The starting design is an 84-residue helical minibinder set against a bacterial ASCH domain-containing protein.

Starting binder: MSEAELQEQALEFKNRLLSDPEFRRRLRRAFRSGESAAALFERDRELLREYERFLAERGAQPYAEAIKSFVIVMLNLGRPSDDQ

Target: MRALSIRQPWAWLVVNGYKNIENRTWSTNFRGRVYVHAGQRMVPDDYPEQRQYLASAGIVIPSTLDRGAIVGEVTITGCISASQSPWFCGPYGFTLEDPVAYEAPVPCRGQLGFFKVDELLFKR

Predicted complex (target, then binder):
Amino acid sequence: MRALSIRQPWAWLVVNGYKNIENRTWSTNFRGRVYVHAGQRMVPDDYPEQRQYLASAGIVIPSTLDRGAIVGEVTITGCISASQSPWFCGPYGFTLEDPVAYEAPVPCRGQLGFFKVDELLFKR
Amino acid sequence: MSEAELQEQALEFKNRLLSDPEFRRRLRRAFRSGESAAALFERDRELLREYERFLAERGAQPYAEAIKSFVIVMLNLGRPSDDQ
Repeated sequence: MRALSIRQPWAWLVVNGYKNIENRTWSTNFRGRVYVHAGQRMVPDDYPEQRQYLASAGIVIPSTLDRGAIVGEVTITGCISASQSPWFCGPYGFTLEDPVAYEAPVPCRGQLGFFKVDELLFKR
Repeated sequence: MSEAELQEQALEFKNRLLSDPEFRRRLRRAFRSGESAAALFERDRELLREYERFLAERGAQPYAEAIKSFVIVMLNLGRPSDDQ
């Protein structure tokens, strides 16, 4: 099964079922299940009202988030170039369904694009 | 105006911005440099001009800061995660 690297806090929002579009600068024909890899770098957080906005929608992001690890899985069902969703900015959006958040992260290096993961990493 | 109505106005303005290829280029440039969408509301004269027009069309000037905050959040939530 392939993985896709997503920066925090987006990875958390995806695997917990809040964010159902992953914005990318490239398109894909890939459809199917992927591991969600939380990247080592965070999305810059220089706008404090973001936390308040999410909280008003019932979304409370933990103060500590896993990084450099696989944190769950999700199904990529499509790739769109336009949407009215508040989660879409584009230029491309991967549409996501059936998220699963793992209770424990699986430490793993990220790579660009879709990448293969050694399945032995999931033996605890 | 209710919070839901403010969010609806913000979403409408965000979608208007994203329909403009020139705005999409400026937004992508800001994200590539590590900035958030808030930086554009501080320095992008065309964005500010369009925003003033949008508010005037709806008589929504009393809500300018609230709607702006939602627009910034929505643009940032859509920031691509890949290294570009």

The binder's first helix lies along a target loop, where binder K14 hydrogen-bonds to the backbone of S85, P86 and F88. Its fifth helix rests against target Y47, Q50 and Y53, and settles L77 into a largely hydrophobic patch. Its tail then reaches the target stretch from E22 to W26. Every structure and outcome here is a computed prediction, and none has been measured in the lab.

What impact does V73->S have on binding strength? Predicted strength is about the same, so the starting design remains the running best. On the fifth helix, valine touches target Y47, Q50 and Y53. Serine keeps Y53 and hydrogen-bonds to the backbone of E49 and Q50, which may offset the contacts that it and several other binder residues lose with Y47.

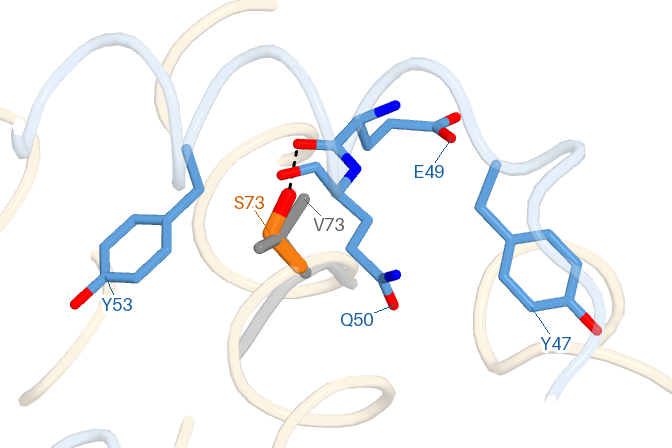
V73->S is shown with the old side chain in gray, the new one in orange, and target Y47, E49, Q50 and Y53 in blue. Throughout, dashed lines are the polar contacts of just the one model drawn; the text follows the consensus of the predictions, so the two can differ.

Does S69->V improve complementarity with the target? No, predicted binding worsens sharply, and the mutant cannot be placed reliably. This fifth-helix serine hydrogen-bonds to target Y47, which valine's side chain cannot do. However, the previous mutant loses that bond harmlessly, so its loss alone is a poor explanation.

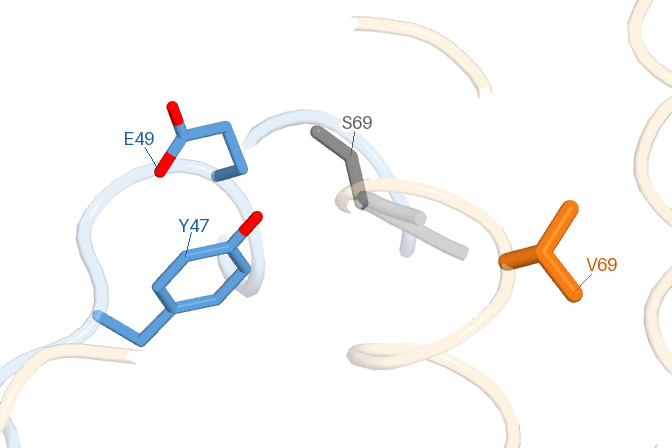
S69->V is laid onto the earlier pose beside target Y47 and E49.

What does L77->E do to affinity? It greatly lowers predicted affinity, leaving no trustworthy binding pose. The leucine nestles among target W10, Q50, Y53, L54 and W87, and burying a charge in such greasy surroundings is probably costly.

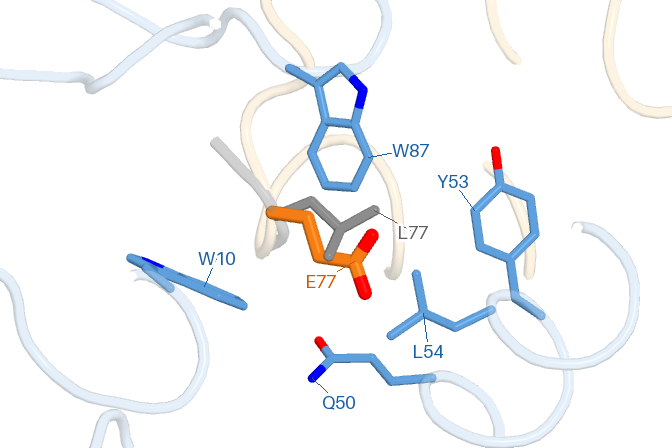
L77->E is overlaid on the earlier pose among target W10, Q50, Y53, L54 and W87.

Is the N76->L mutant a stronger binder? Yes, it is predicted to be stronger, and it becomes the running best. The fifth-helix asparagine only grazes target W10, Y47 and Q50, whereas leucine sits firmly against Q50. A nonpolar side chain plausibly fills this space better. The tail also adjusts, with binder S81 gaining a backbone-to-backbone hydrogen bond to target N23, although binder R79 loses its bond to target W10.

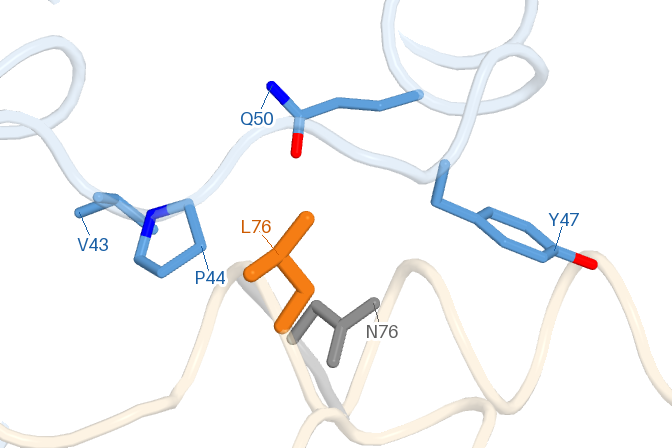
N76->L appears with target V43, P44, Y47 and Q50.

Would G78->T + R79->E be a step backward? Yes, modelled binding is far worse, with no dependable pose. Binder G78 ends the fifth helix and bonds through its backbone to target N23, while R79 leans on target W10. Threonine may crowd a tight turn, and glutamate reverses a charge, but their effects cannot be separated.

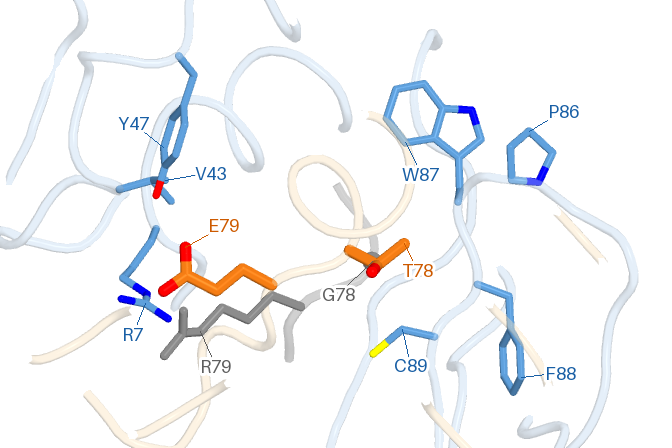
G78->T + R79->E is shown with target R7, V43, Y47 and P86 through C89.

How does L11->F + D83->E affect binding strength? Predicted strength falls steeply. On the first helix, phenylalanine keeps leucine's contact with target P86 and adds Q84, but binder N15 loses its hold on Q84 and binder F70 leaves target Y53. New contacts elsewhere apparently fail to compensate. Neither acid at tail position 83 steadily engages the target, so the bulky ring is a suspect, though an unproven one.

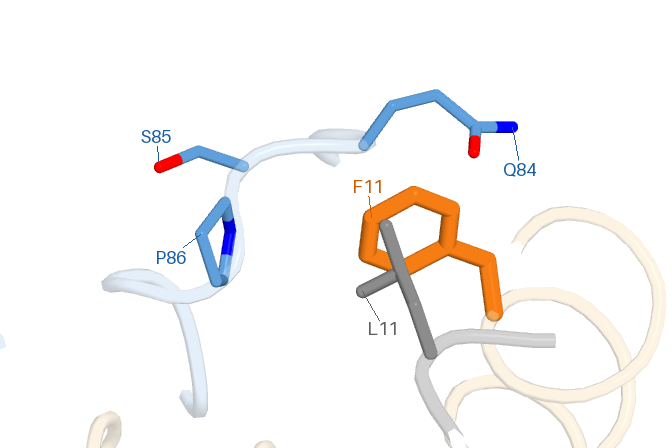
L11->F sits beside target Q84, S85 and P86.

Does D82->Q make for a better fit? No, computed binding worsens. The tail aspartate has no stable contact in the running best, although it bonds to target T25 and W26 in the starting design. Glutamine reaches target L112, and binder S81 loses its backbone pairing with target N23, suggesting that the longer side chain pulls the tail out of position.

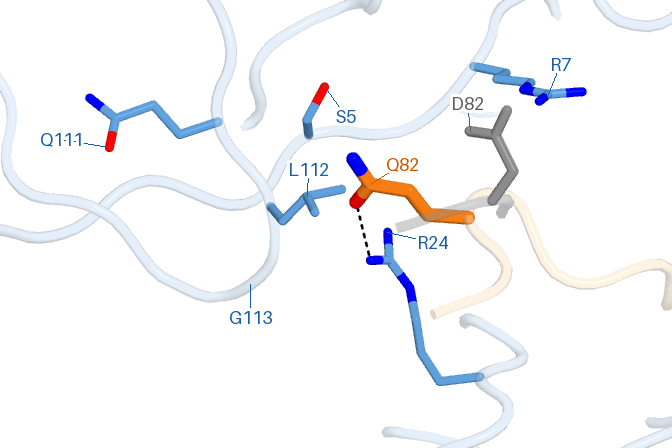
D82->Q is drawn with target S5, R7, R24 and Q111 through G113.

What does V73->L + G78->L do to affinity? It lowers expected affinity dramatically, and no convincing complex emerges. Binder V73 is already surrounded by target Y47, E49, Q50 and Y53, while G78 lies close to target N23. Both substitutions add bulk to the fifth helix, and either could stop it from seating.

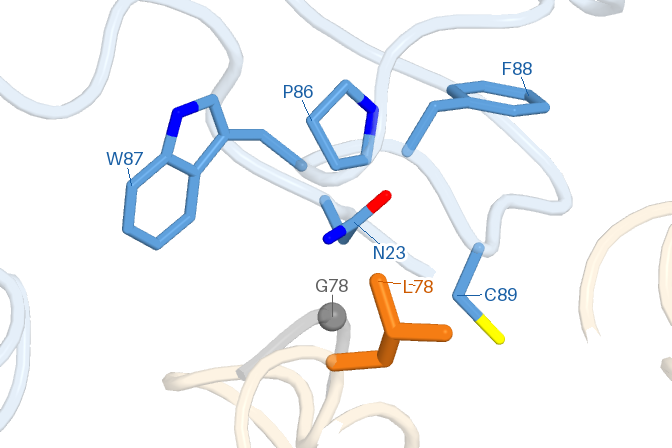
G78->L appears with target N23 and P86 through C89.

Is the V73->F mutant a stronger binder? No, it is predicted to be much weaker. Phenylalanine keeps target Q50 and reaches L54, but gives up Y47, E49 and Y53, and binder L77 loses Y53 too. A new salt bridge from binder D83 to target R7 does not rescue it. Since serine is tolerated here, the ring is probably too large.

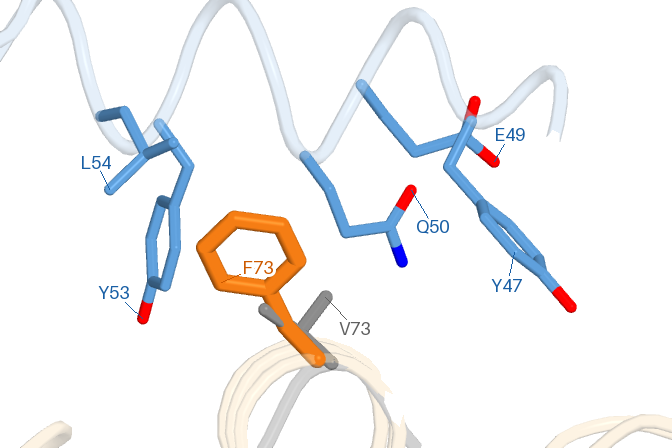
V73->F is shown among target Y47, E49, Q50, Y53 and L54.

Would L11->V + V73->S set the binder back? No, it is a predicted step forward, and both substitutions join N76->L in the running best. Binder V11 touches target Q84 as well as P86, while S73 trades some of valine's packing for a hydrogen bond to the target E49 backbone and stays against Y53. Binder N15 switches from target Q84 to the S83 backbone, and binder R24 engages target C89 and P91. The smaller side chains may let both helices settle more comfortably. V73->S alone makes little difference in the starting design, which hints at a role for V11, but that background differs and L11->V is not tested alone.

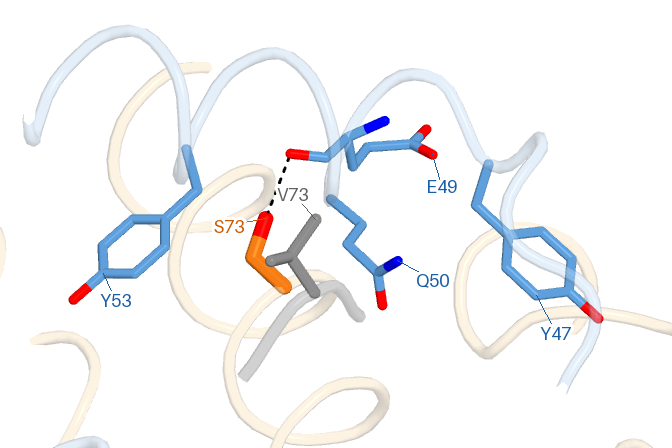
V73->S faces target Y47, E49, Q50 and Y53.

What is the impact of R79->W on binding strength? Computed strength decreases. The tail arginine rests on target W10 but sits near the like-charged target R7. Tryptophan removes that repulsion, yet only brushes target W10 and C89, and binder S81 loses its backbone bond to target N23. Arginine's flexible chain may be worth more than its charge costs.

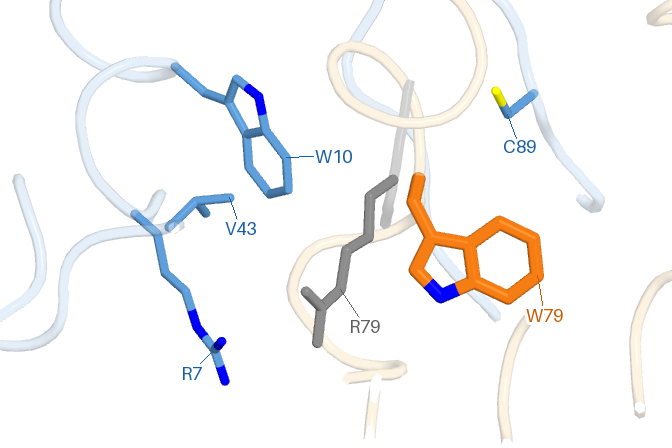
R79->W is drawn with target R7, W10, V43 and C89.

Does N15->D + R24->Q improve complementarity? No, predicted binding is far worse. Binder N15 and R24, on the first and second helices, hydrogen-bond to the target backbone at S83 and C89, respectively. Aspartate merely rests against target Q84, the shorter glutamine hardly reaches C89 through P91, and binder V11 slips off target P86. Losing either hydrogen bond could loosen the grip on this loop.

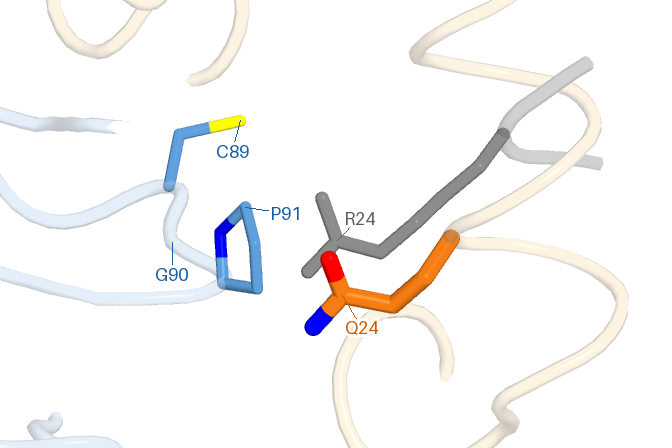
Binder R24->Q appears beside target C89, G90 and P91.

What happens to affinity with N15->M? Modelled affinity drops a long way. Methionine lies against target F88 but cannot reproduce asparagine's hydrogen bond to the S83 backbone. Because this substitution comes alone, it is better evidence that the position favors a polar partner for the loop over extra hydrophobic surface.

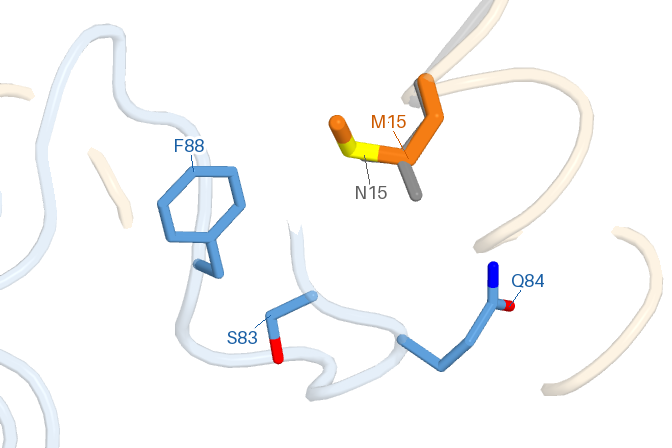
N15->M is shown with target S83, Q84 and F88.

Is the V11->A + R79->E mutant a stronger binder? No, it is expected to be far weaker, and its placement is uncertain. Alanine trims the side chain that meets target Q84 and P86, and glutamate replaces the one resting on target W10. An acid near target R7 looks attractive, but both mutants carrying R79->E fare badly. Each has a second substitution, so the blame stays unresolved.

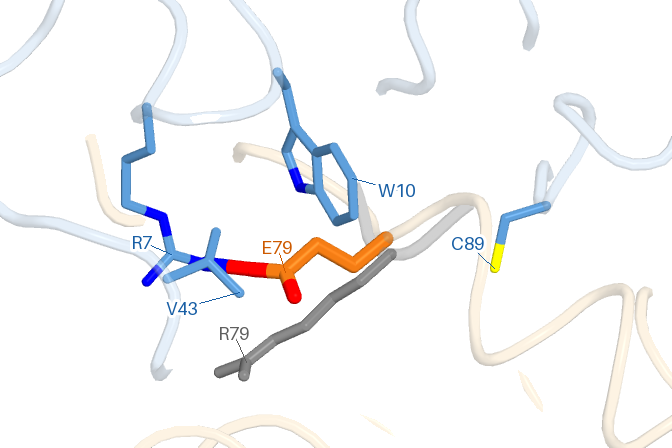
R79->E appears with target R7, W10, V43 and C89.

Would K14->R + A38->L be a step backward? Yes, predicted binding worsens greatly. Arginine keeps lysine's bonds to the target backbone at S85 and F88 and adds S83, but binder N15 loses S83 and V11 loses P86. On the third helix, A38 skims target E49, and leucine finds no lasting contact. The larger arginine may displace its neighbors, though leucine could also contribute.

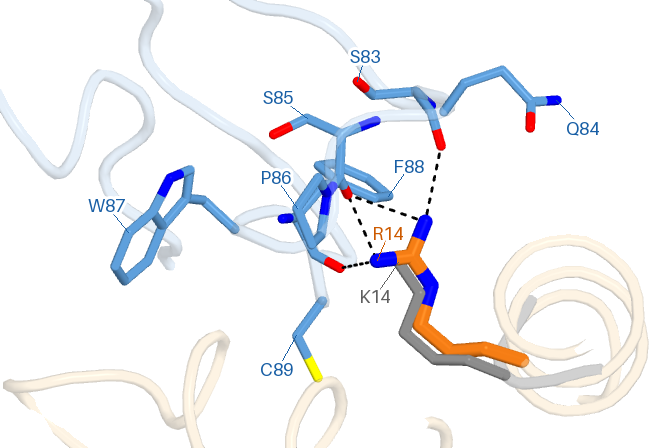
K14->R is drawn beside the target loop from S83 to C89.

How does G34->V + S36->T change binding strength? Predicted strength decreases. In this binder loop, valine presses on target D46 and Y47 where glycine scarcely reaches Y47, while threonine gives up serine's Y47 contact. Farther away, binder K14 loses its bond to target S85 and binder I72 leaves target E49, so reshaping the loop may shift the wider interface.

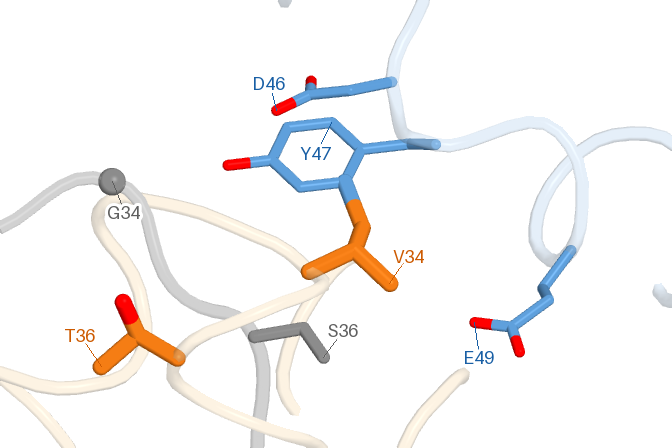
G34->V + S36->T is shown near target D46, Y47 and E49, with the old binder laid onto the new pose.

Does D83->T improve the fit at the interface? No, computed binding is essentially unchanged, and the running best stays as it is. The aspartate only grazes target R7, while threonine bonds to it through its own backbone. So near the chain's end, that bond may be too exposed to add much.

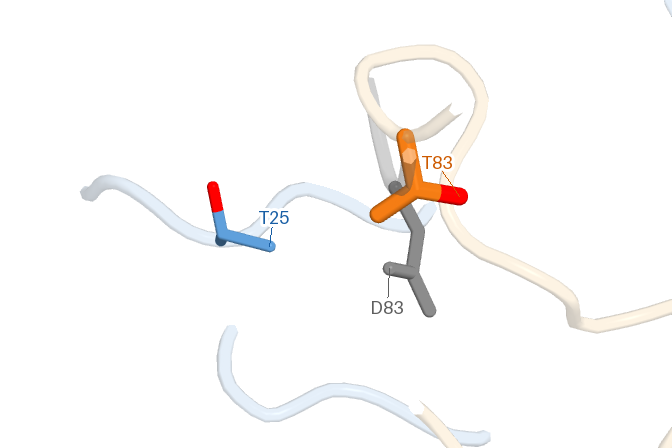
D83->T appears with target T25.

The overall best design carries L11->V + V73->S + N76->L. It is predicted to bind far better than the starting design, with a confidently modelled interface.

Final binder: MSEAELQEQAVEFKNRLLSDPEFRRRLRRAFRSGESAAALFERDRELLREYERFLAERGAQPYAEAIKSFVISMLLLGRPSDDQ

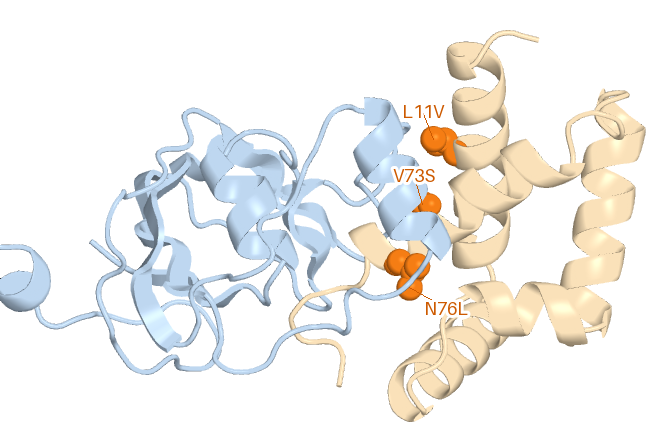
The whole final complex shows the target in pale blue and the binder in pale orange, with the side chains changed from the start as orange spheres.

Along the target loop from S83 to P91, the predictions favor side chains that can donate hydrogen bonds to the backbone, namely binder K14, N15 and R24, beside a compact hydrophobic residue such as V11. Methionine at 15 is strongly disfavored, as are the tested combinations containing F11, A11, R14 or D15 with Q24.

Against the target surface around Y47, Q50 and Y53, they favor leucines at binder positions 76 and 77, serine at 69, and a small serine or valine at 73. Avoid an acid at 77 or a large ring at 73. Glycine is the safest choice at 78, although its replacements are only tested in pairs.

In the binder's tail, they favor keeping R79 against target W10, and P80, S81 and D82 along target E22 through W26, with the backbone bond from S81 to target N23 intact. Position 83 tolerates threonine. Throughout, be wary of adding bulk to gain a contact, since several such mutants lose established contacts elsewhere and are predicted to bind more weakly.